User: A phenylalanine sits among the charged side chains of a largely helical site on the Streptomyces CRISPR-associated protein Cas_Csd1. What does this site want from a 91-residue minibinder?

The target, possibly one domain of the protein: MTTTQPSPAHLCGQLYATLHTLRAIGKRDRQLANDSFLDRAKRHPGPQLREHLKKAGEHLLAARTRGPKHGQAADEVFRAIADFVPPNGRFPDYLDTKSQADFASGFHSQFGKYALTHDALFR

The starting binder: LQDSLSFEAAEALETLYEDSGDPELKAVLEVVKKIEAAGAPPDSPLGRALGEELLRAIKRLKKSVEKTNDKQAAAGLEFVIIDAGLEDEVN

Predicted starting complex, target first:
């Protein structure tokens, strides 16, 4: 039985969790998980993900400045971006309601993994 | 172009290059380093020349990514396109 690929929306949700986690580790900023930010991102992932990707380097370097534990965690999370960027960089510009649920599933699944590993660093 | 690129861009690309080893990603990284070192206004002759060099390097990296499907090189490609604001010129 062949494993099906995650949908593009699910991948976008996983990427959003990755960018949120990086920002939380680097800046102690958890705003991307707020309902309003998550709702905006799941409806319009392309523009939102691109905006947050533009900040990822800043958050990585900020985490490295906080200390070796934060830097190591941020390096791992930053490298994970590669797992969730689609080939050709084609993020959906908008998602219908079913695809928004896929986004939310990807976000909560991926963030759960980061929380199991890095929970102490989000504070 | 300098106004678009974050000062963190070279460091971020180097992190992805360490996992990838793609020589076209290395070439993009080297142009980004030149841009950061030059500090030239993006609308100056030097700034425009470096921006054109960057765009050429990005297009070569895009072709490499299409052939190899290297995830780290693909992430580096998208990162630099977004950070430099070159979405219209490449896609």

Expert: We can compare each variant with the reference, meaning the best design so far. All structures and binding effects here come from prediction rather than measurement.

User: Binder E8, in a loop, rests against target G57, E58 and L61. What does E8G do?

Expert: It is predicted to be helpful and becomes the reference. Glycine only grazes those residues, but binder S6 and F7 gain hydrogen bonds to the backbones of target K54 and E58, respectively. Binder E11 loses its salt bridge to target R64. Removing the side chain probably lets the loop settle closer.

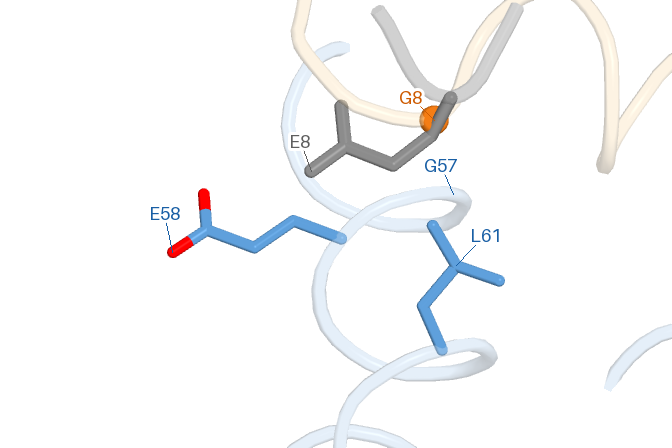
E8G beside target G57, E58 and L61, with the old side chain gray, the replacement orange and target residues blue. Throughout, dashed lines are the polar contacts of just the one model drawn; the text counts only contacts that most of the models share.

User: Binder D19 and K71 form salt bridges with target R79 and D83, respectively. What about D19E+K71L?

Expert: The pair is predicted to be very harmful, and no reliable bound arrangement emerges. Leucine cannot keep the lysine's charge pairing, and glutamate may reach too far, but neither effect is isolated.

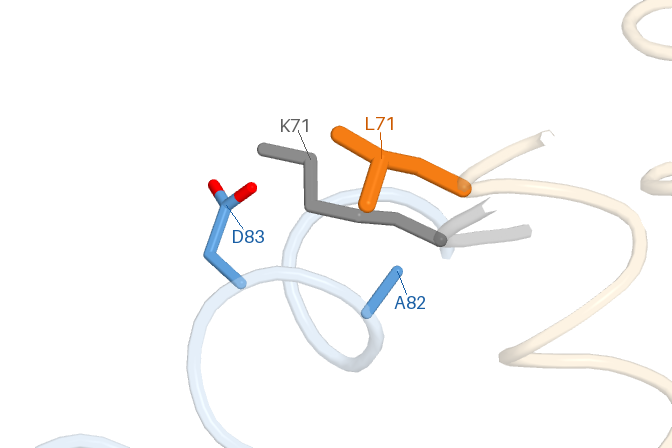
K71L near target A82 and D83.

User: And K62R+E78D? Binder K62 has no consistent target contact, while E78 lies against target V85, N88 and G89, hydrogen bonding to the G89 backbone.

Expert: This is predicted to be severely harmful, leaving the binder's placement uncertain. Aspartate may be too short for that hydrogen bond while still holding a charge against the target loop, though K62R could contribute.

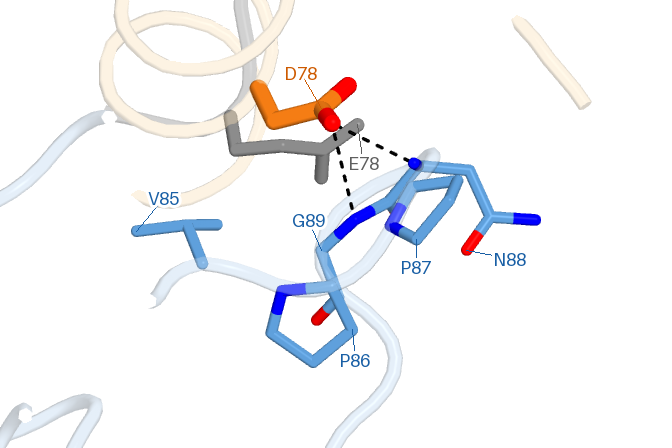
E78D beside the target loop from V85 to G89.

User: Suppose the same glutamate, facing that loop, is replaced alone, as E78V.

Expert: That is predicted to be very helpful, and it joins E8G in the reference. Valine sits against target V85 and G89, and binder A74 now meets target P87. A compact nonpolar group seems to suit this spot, probably because covering a charge costs more than its hydrogen bond returns.

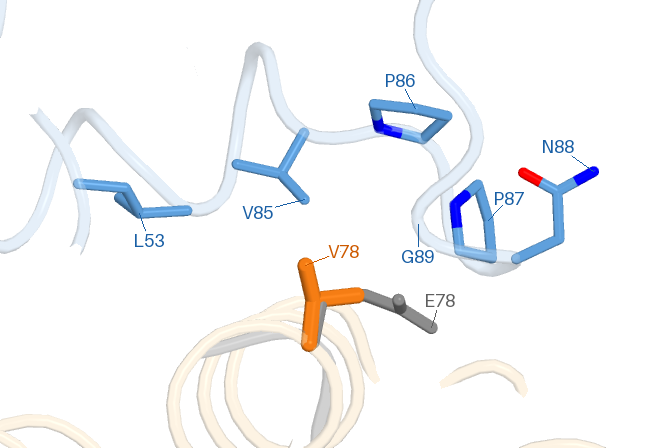
E78V with target L53 and the loop from V85 to G89.

User: In the binder's first helix, E11 touches target L61 and L16 touches target F78. How does E11A+L16F fare?

Expert: Together they are predicted to be helpful, and both are kept. Alanine still meets L61, while phenylalanine reaches target I81 as well as F78. Binder Q72 gains a hydrogen bond to the target R79 backbone. The ring may fill the hydrophobic patch better, but shedding a charge beside L61 could matter too.

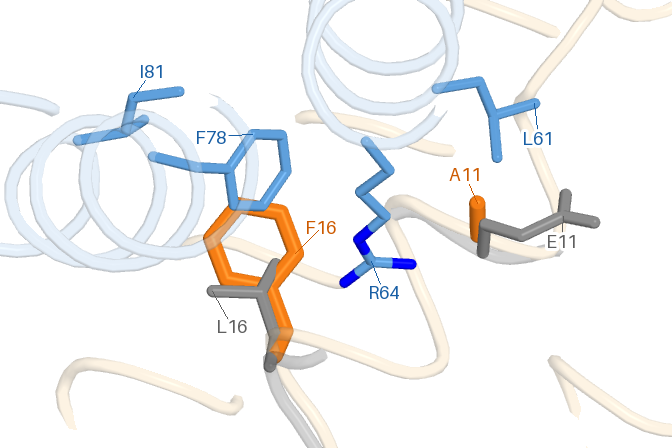
E11A+L16F with target L61, R64, F78 and I81.

User: Consider S6T+G8A+A12S+I58A. Binder S6 bonds to the target K54 backbone, G8 skims target G57, E58 and L61, A12 meets target F78, and I58 has no lasting contact.

Expert: The set is predicted to be harmful. Binder A8 presses on G57 and L61, and S12 still meets F78, but T6 only brushes K54 and both of the loop's hydrogen bonds disappear. Added bulk may displace the loop, although no single replacement can be blamed.

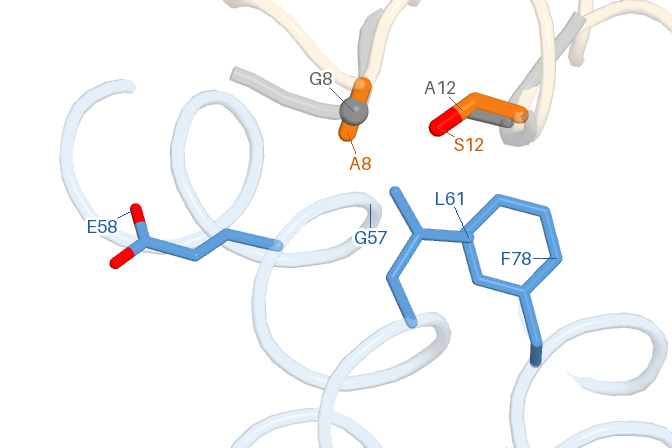
G8A+A12S facing target G57, E58, L61 and F78.

User: What about G8L alone, at that lightly touching glycine?

Expert: Leucine there is predicted to be very harmful. It contacts target G57, E58 and L61, but binder S6 and F7 lose their hydrogen bonds, and F7 no longer rests on E58. The side chain apparently acts as a wedge between the two backbones.

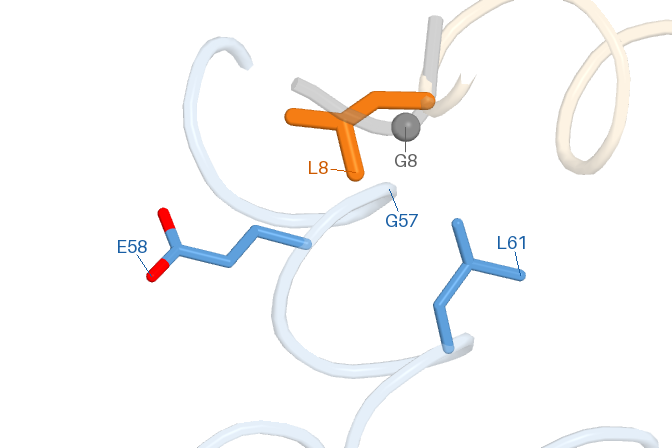
G8L against target G57, E58 and L61.

User: Binder A74 only brushes target P87 in the reference. Does A74R matter?

Expert: It is predicted to be harmless, with no real gain, so alanine stays. Arginine makes fuller contact with P87, but restraining its flexible chain may offset the benefit.

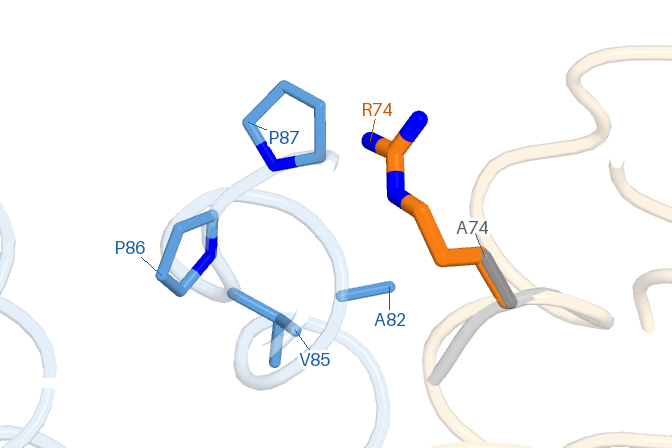
A74R near target A82, V85, P86 and P87.

User: Take F16V+D19N+I82V+D83E. Binder F16 contacts target F78 and I81, D19 pairs with target R79, I82 leans on target R50 and K54, and binder D83 grazes K54.

Expert: This combination is predicted to be strongly harmful. Binder V16 misses I81, N19 touches R79 without a salt bridge, and Q72 leaves target A82. Added contacts, including binder V82 with target L53 and E83 with target K54, do not compensate. Smaller hydrophobic groups may fill the interface less well, but the four effects cannot be separated.

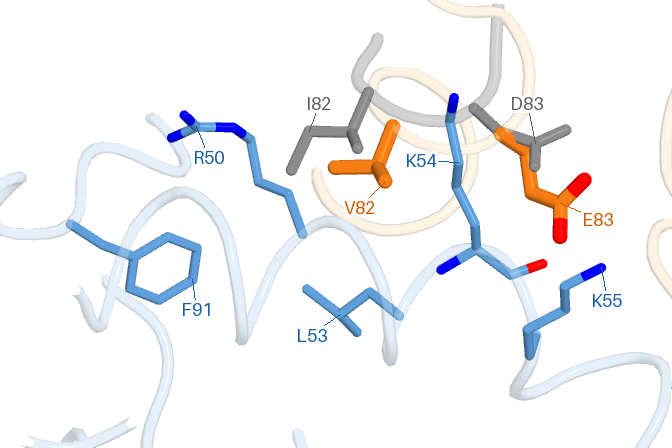
I82V+D83E among target R50, L53, K54, K55 and F91.

User: Binder E87 hardly reaches target R50. What happens with E87D?

Expert: The replacement is predicted to be harmless, but no better, and is not kept. Aspartate forms a salt bridge with R50, perhaps worth little because water competes for both charges.

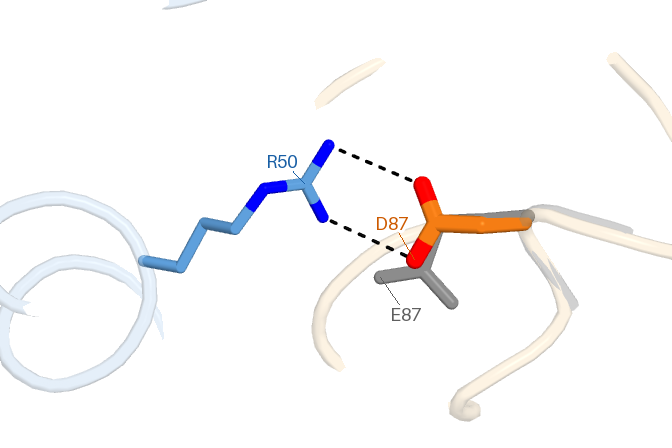
E87D beside target R50.

User: And F16I+I82W, where binder F16 meets target F78 and I81, and I82 meets target R50 and K54?

Expert: These are predicted to be very harmful together. Binder I16 keeps only F78. Tryptophan contacts target R50, L53 and F91 but leaves K54. Binder E87 pairs with R50, while Q72 loses its hydrogen bond. Too little bulk at one position, too much at the other, or both could explain it.

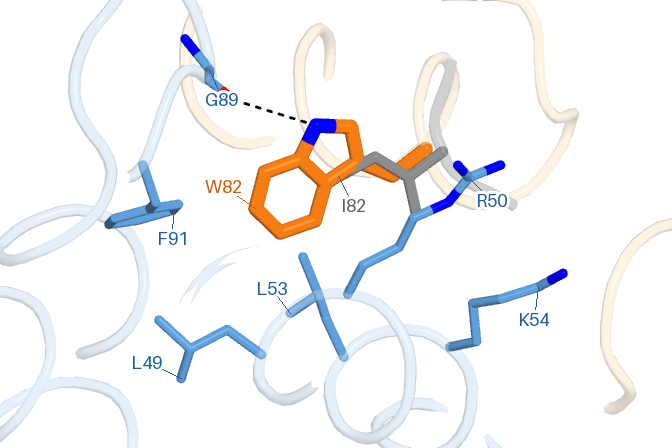
I82W among target L49, R50, L53, K54, G89 and F91.

User: Binder F7 lies on target E58 and L61 and shares a backbone hydrogen bond with E58. What of F7L?

Expert: It is predicted to be harmless, essentially neutral, and the reference stands. Leucine preserves all those contacts, suggesting that the aromatic ring is dispensable.

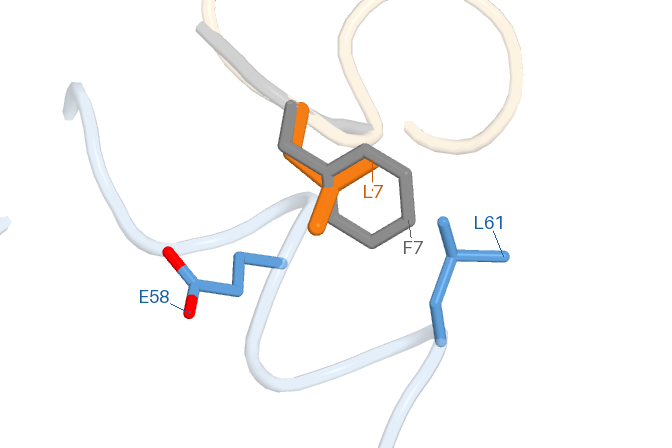
F7L next to target E58 and L61.

User: How about D3V+A12G+D19A+I58A? Binder D3 and I58 lack stable target contacts, A12 touches target F78, and D19 forms its salt bridge with target R79.

Expert: This variant is predicted to be helpful, and all four replacements enter the reference. Binder G12 skims target L60 and F78, and A19 still touches R79. Binder F79 gains contact with F78, and N91 bonds to the target N88 backbone. Meanwhile R79 loses its salt bridges to binder positions 18 and 19 and its contact with binder T15. Trimming side chains may let the binder seat better, though none earns individual credit.

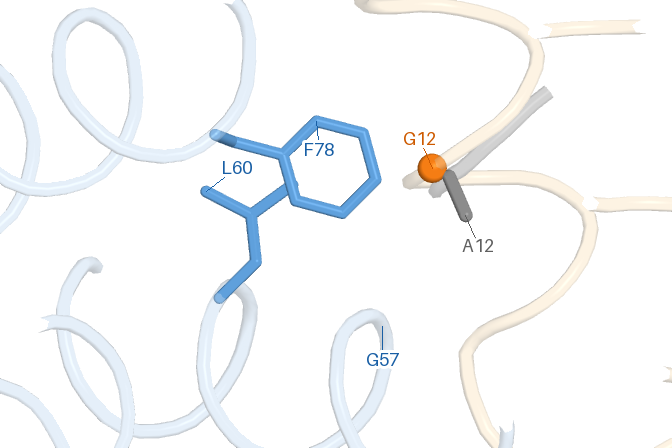
A12G opposite target G57, L60 and F78.

User: Now G8N+A11Q+V78L+I81N. Binder G8 skims target G57, E58 and L61, A11 meets L61, V78 sits on target V85, P87 and G89, and binder I81 grazes target N88.

Expert: The result is predicted to be very harmful. Binder N8 only brushes G57 and L61, Q11 keeps L61, L78 retains just V85, and N81 has no consistent contact. Binder F7 and N91 lose their hydrogen bonds, although E87 pairs with target R50. Larger side chains plausibly disturb the fit at both positions 8 and 78.

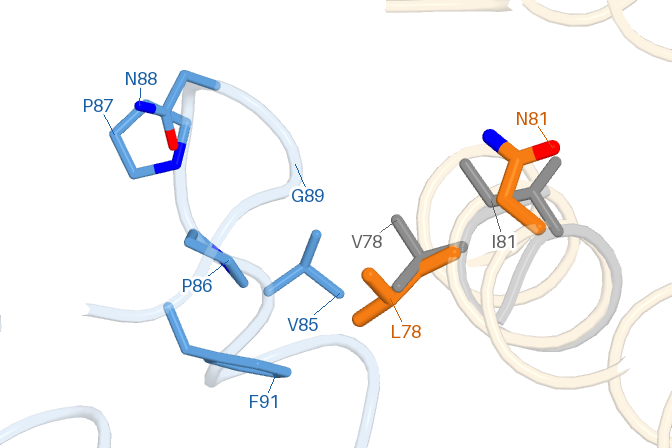
V78L+I81N beside target V85 through G89 and F91.

User: What does G12V+I82Y do? Binder G12 lightly touches target L60 and F78, and I82 rests on target R50 and K54.

Expert: It is predicted to be strongly harmful. Valine meets F78, while tyrosine contacts target R50, G89 and F91 and bonds to the G89 backbone. However, binder A19 and F79 lose their contacts with target R79 and F78, and N91 loses its hydrogen bond. Either larger residue might prop the interface apart.

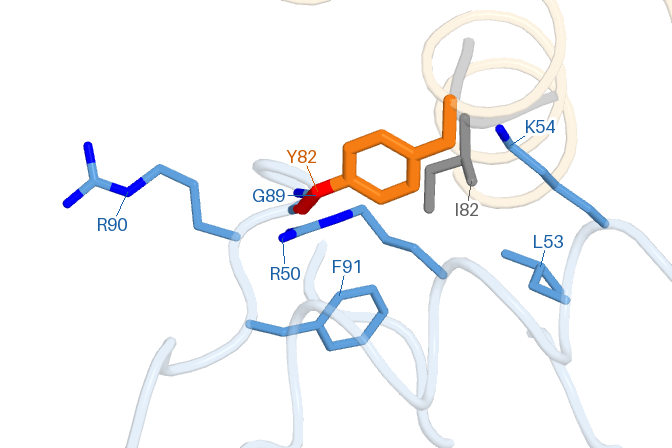
I82Y among target R50, L53, K54, G89, R90 and F91.

User: Binder F79 lies against target F78. And F79I?

Expert: This one is predicted to be harmless, without advantage, so phenylalanine remains. Isoleucine meets target L53 instead. Binder D83 gains contact with target K54 and E87 pairs with target R50, while A19 leaves target R79 and N91 loses its hydrogen bond. The gains and losses seem to cancel.

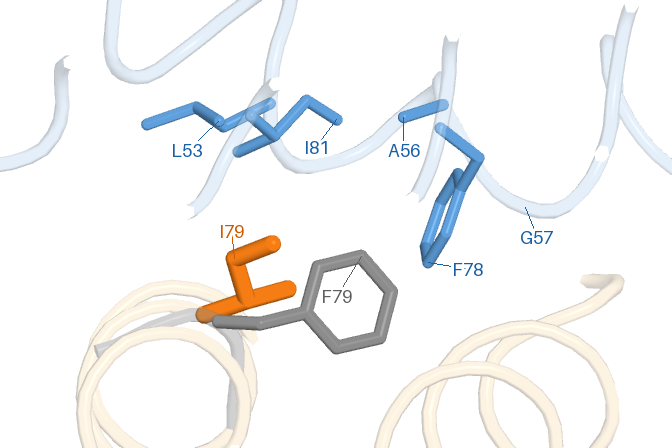
F79I with target L53, A56, G57, F78 and I81.

User: Which design is best overall?

Expert: The one carrying D3V+E8G+E11A+A12G+L16F+D19A+I58A+E78V. It is predicted to bind far better than the start, with a confidently modelled interface.

Its sequence: LQVSLSFGAAAGLETFYEASGDPELKAVLEVVKKIEAAGAPPDSPLGRALGEELLRAAKRLKKSVEKTNDKQAAAGLVFVIIDAGLEDEVN

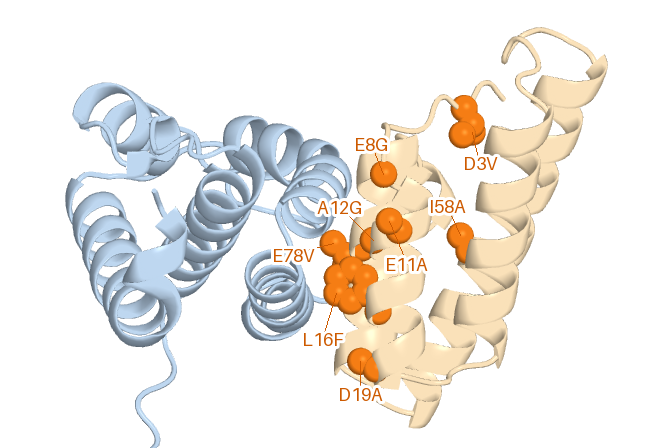
The whole final complex, with the target pale blue, the binder pale orange and side chains that differ from the start as orange spheres.

User: So what does this target want?

Expert: The predictions favor a close backbone approach and nonpolar side chains of the right size. The clearest preferences are glycine at binder position 8, which appears to let S6 and F7 bond to the target backbone, and valine at 78, against target V85, P87 and G89.

Binder F16 and F79 cover target F78, with F16 also reaching target I81, and binder I82 rests on target R50 and K54. Binder T15 and Q72 supply hydrogen bonds to target R64 and the R79 backbone, though neither is varied. Support for F16, I82 and small residues at 11, 12 and 19 comes only from combined replacements. Binder positions 7 and 79 tolerate leucine and isoleucine, respectively.

The predictions argue against a side chain at binder position 8 or an acid at 78 and, less certainly, against shrinking 16, removing the lysine at 71 or placing a large aromatic at 82. An extra salt bridge to target R50 offers little expected benefit.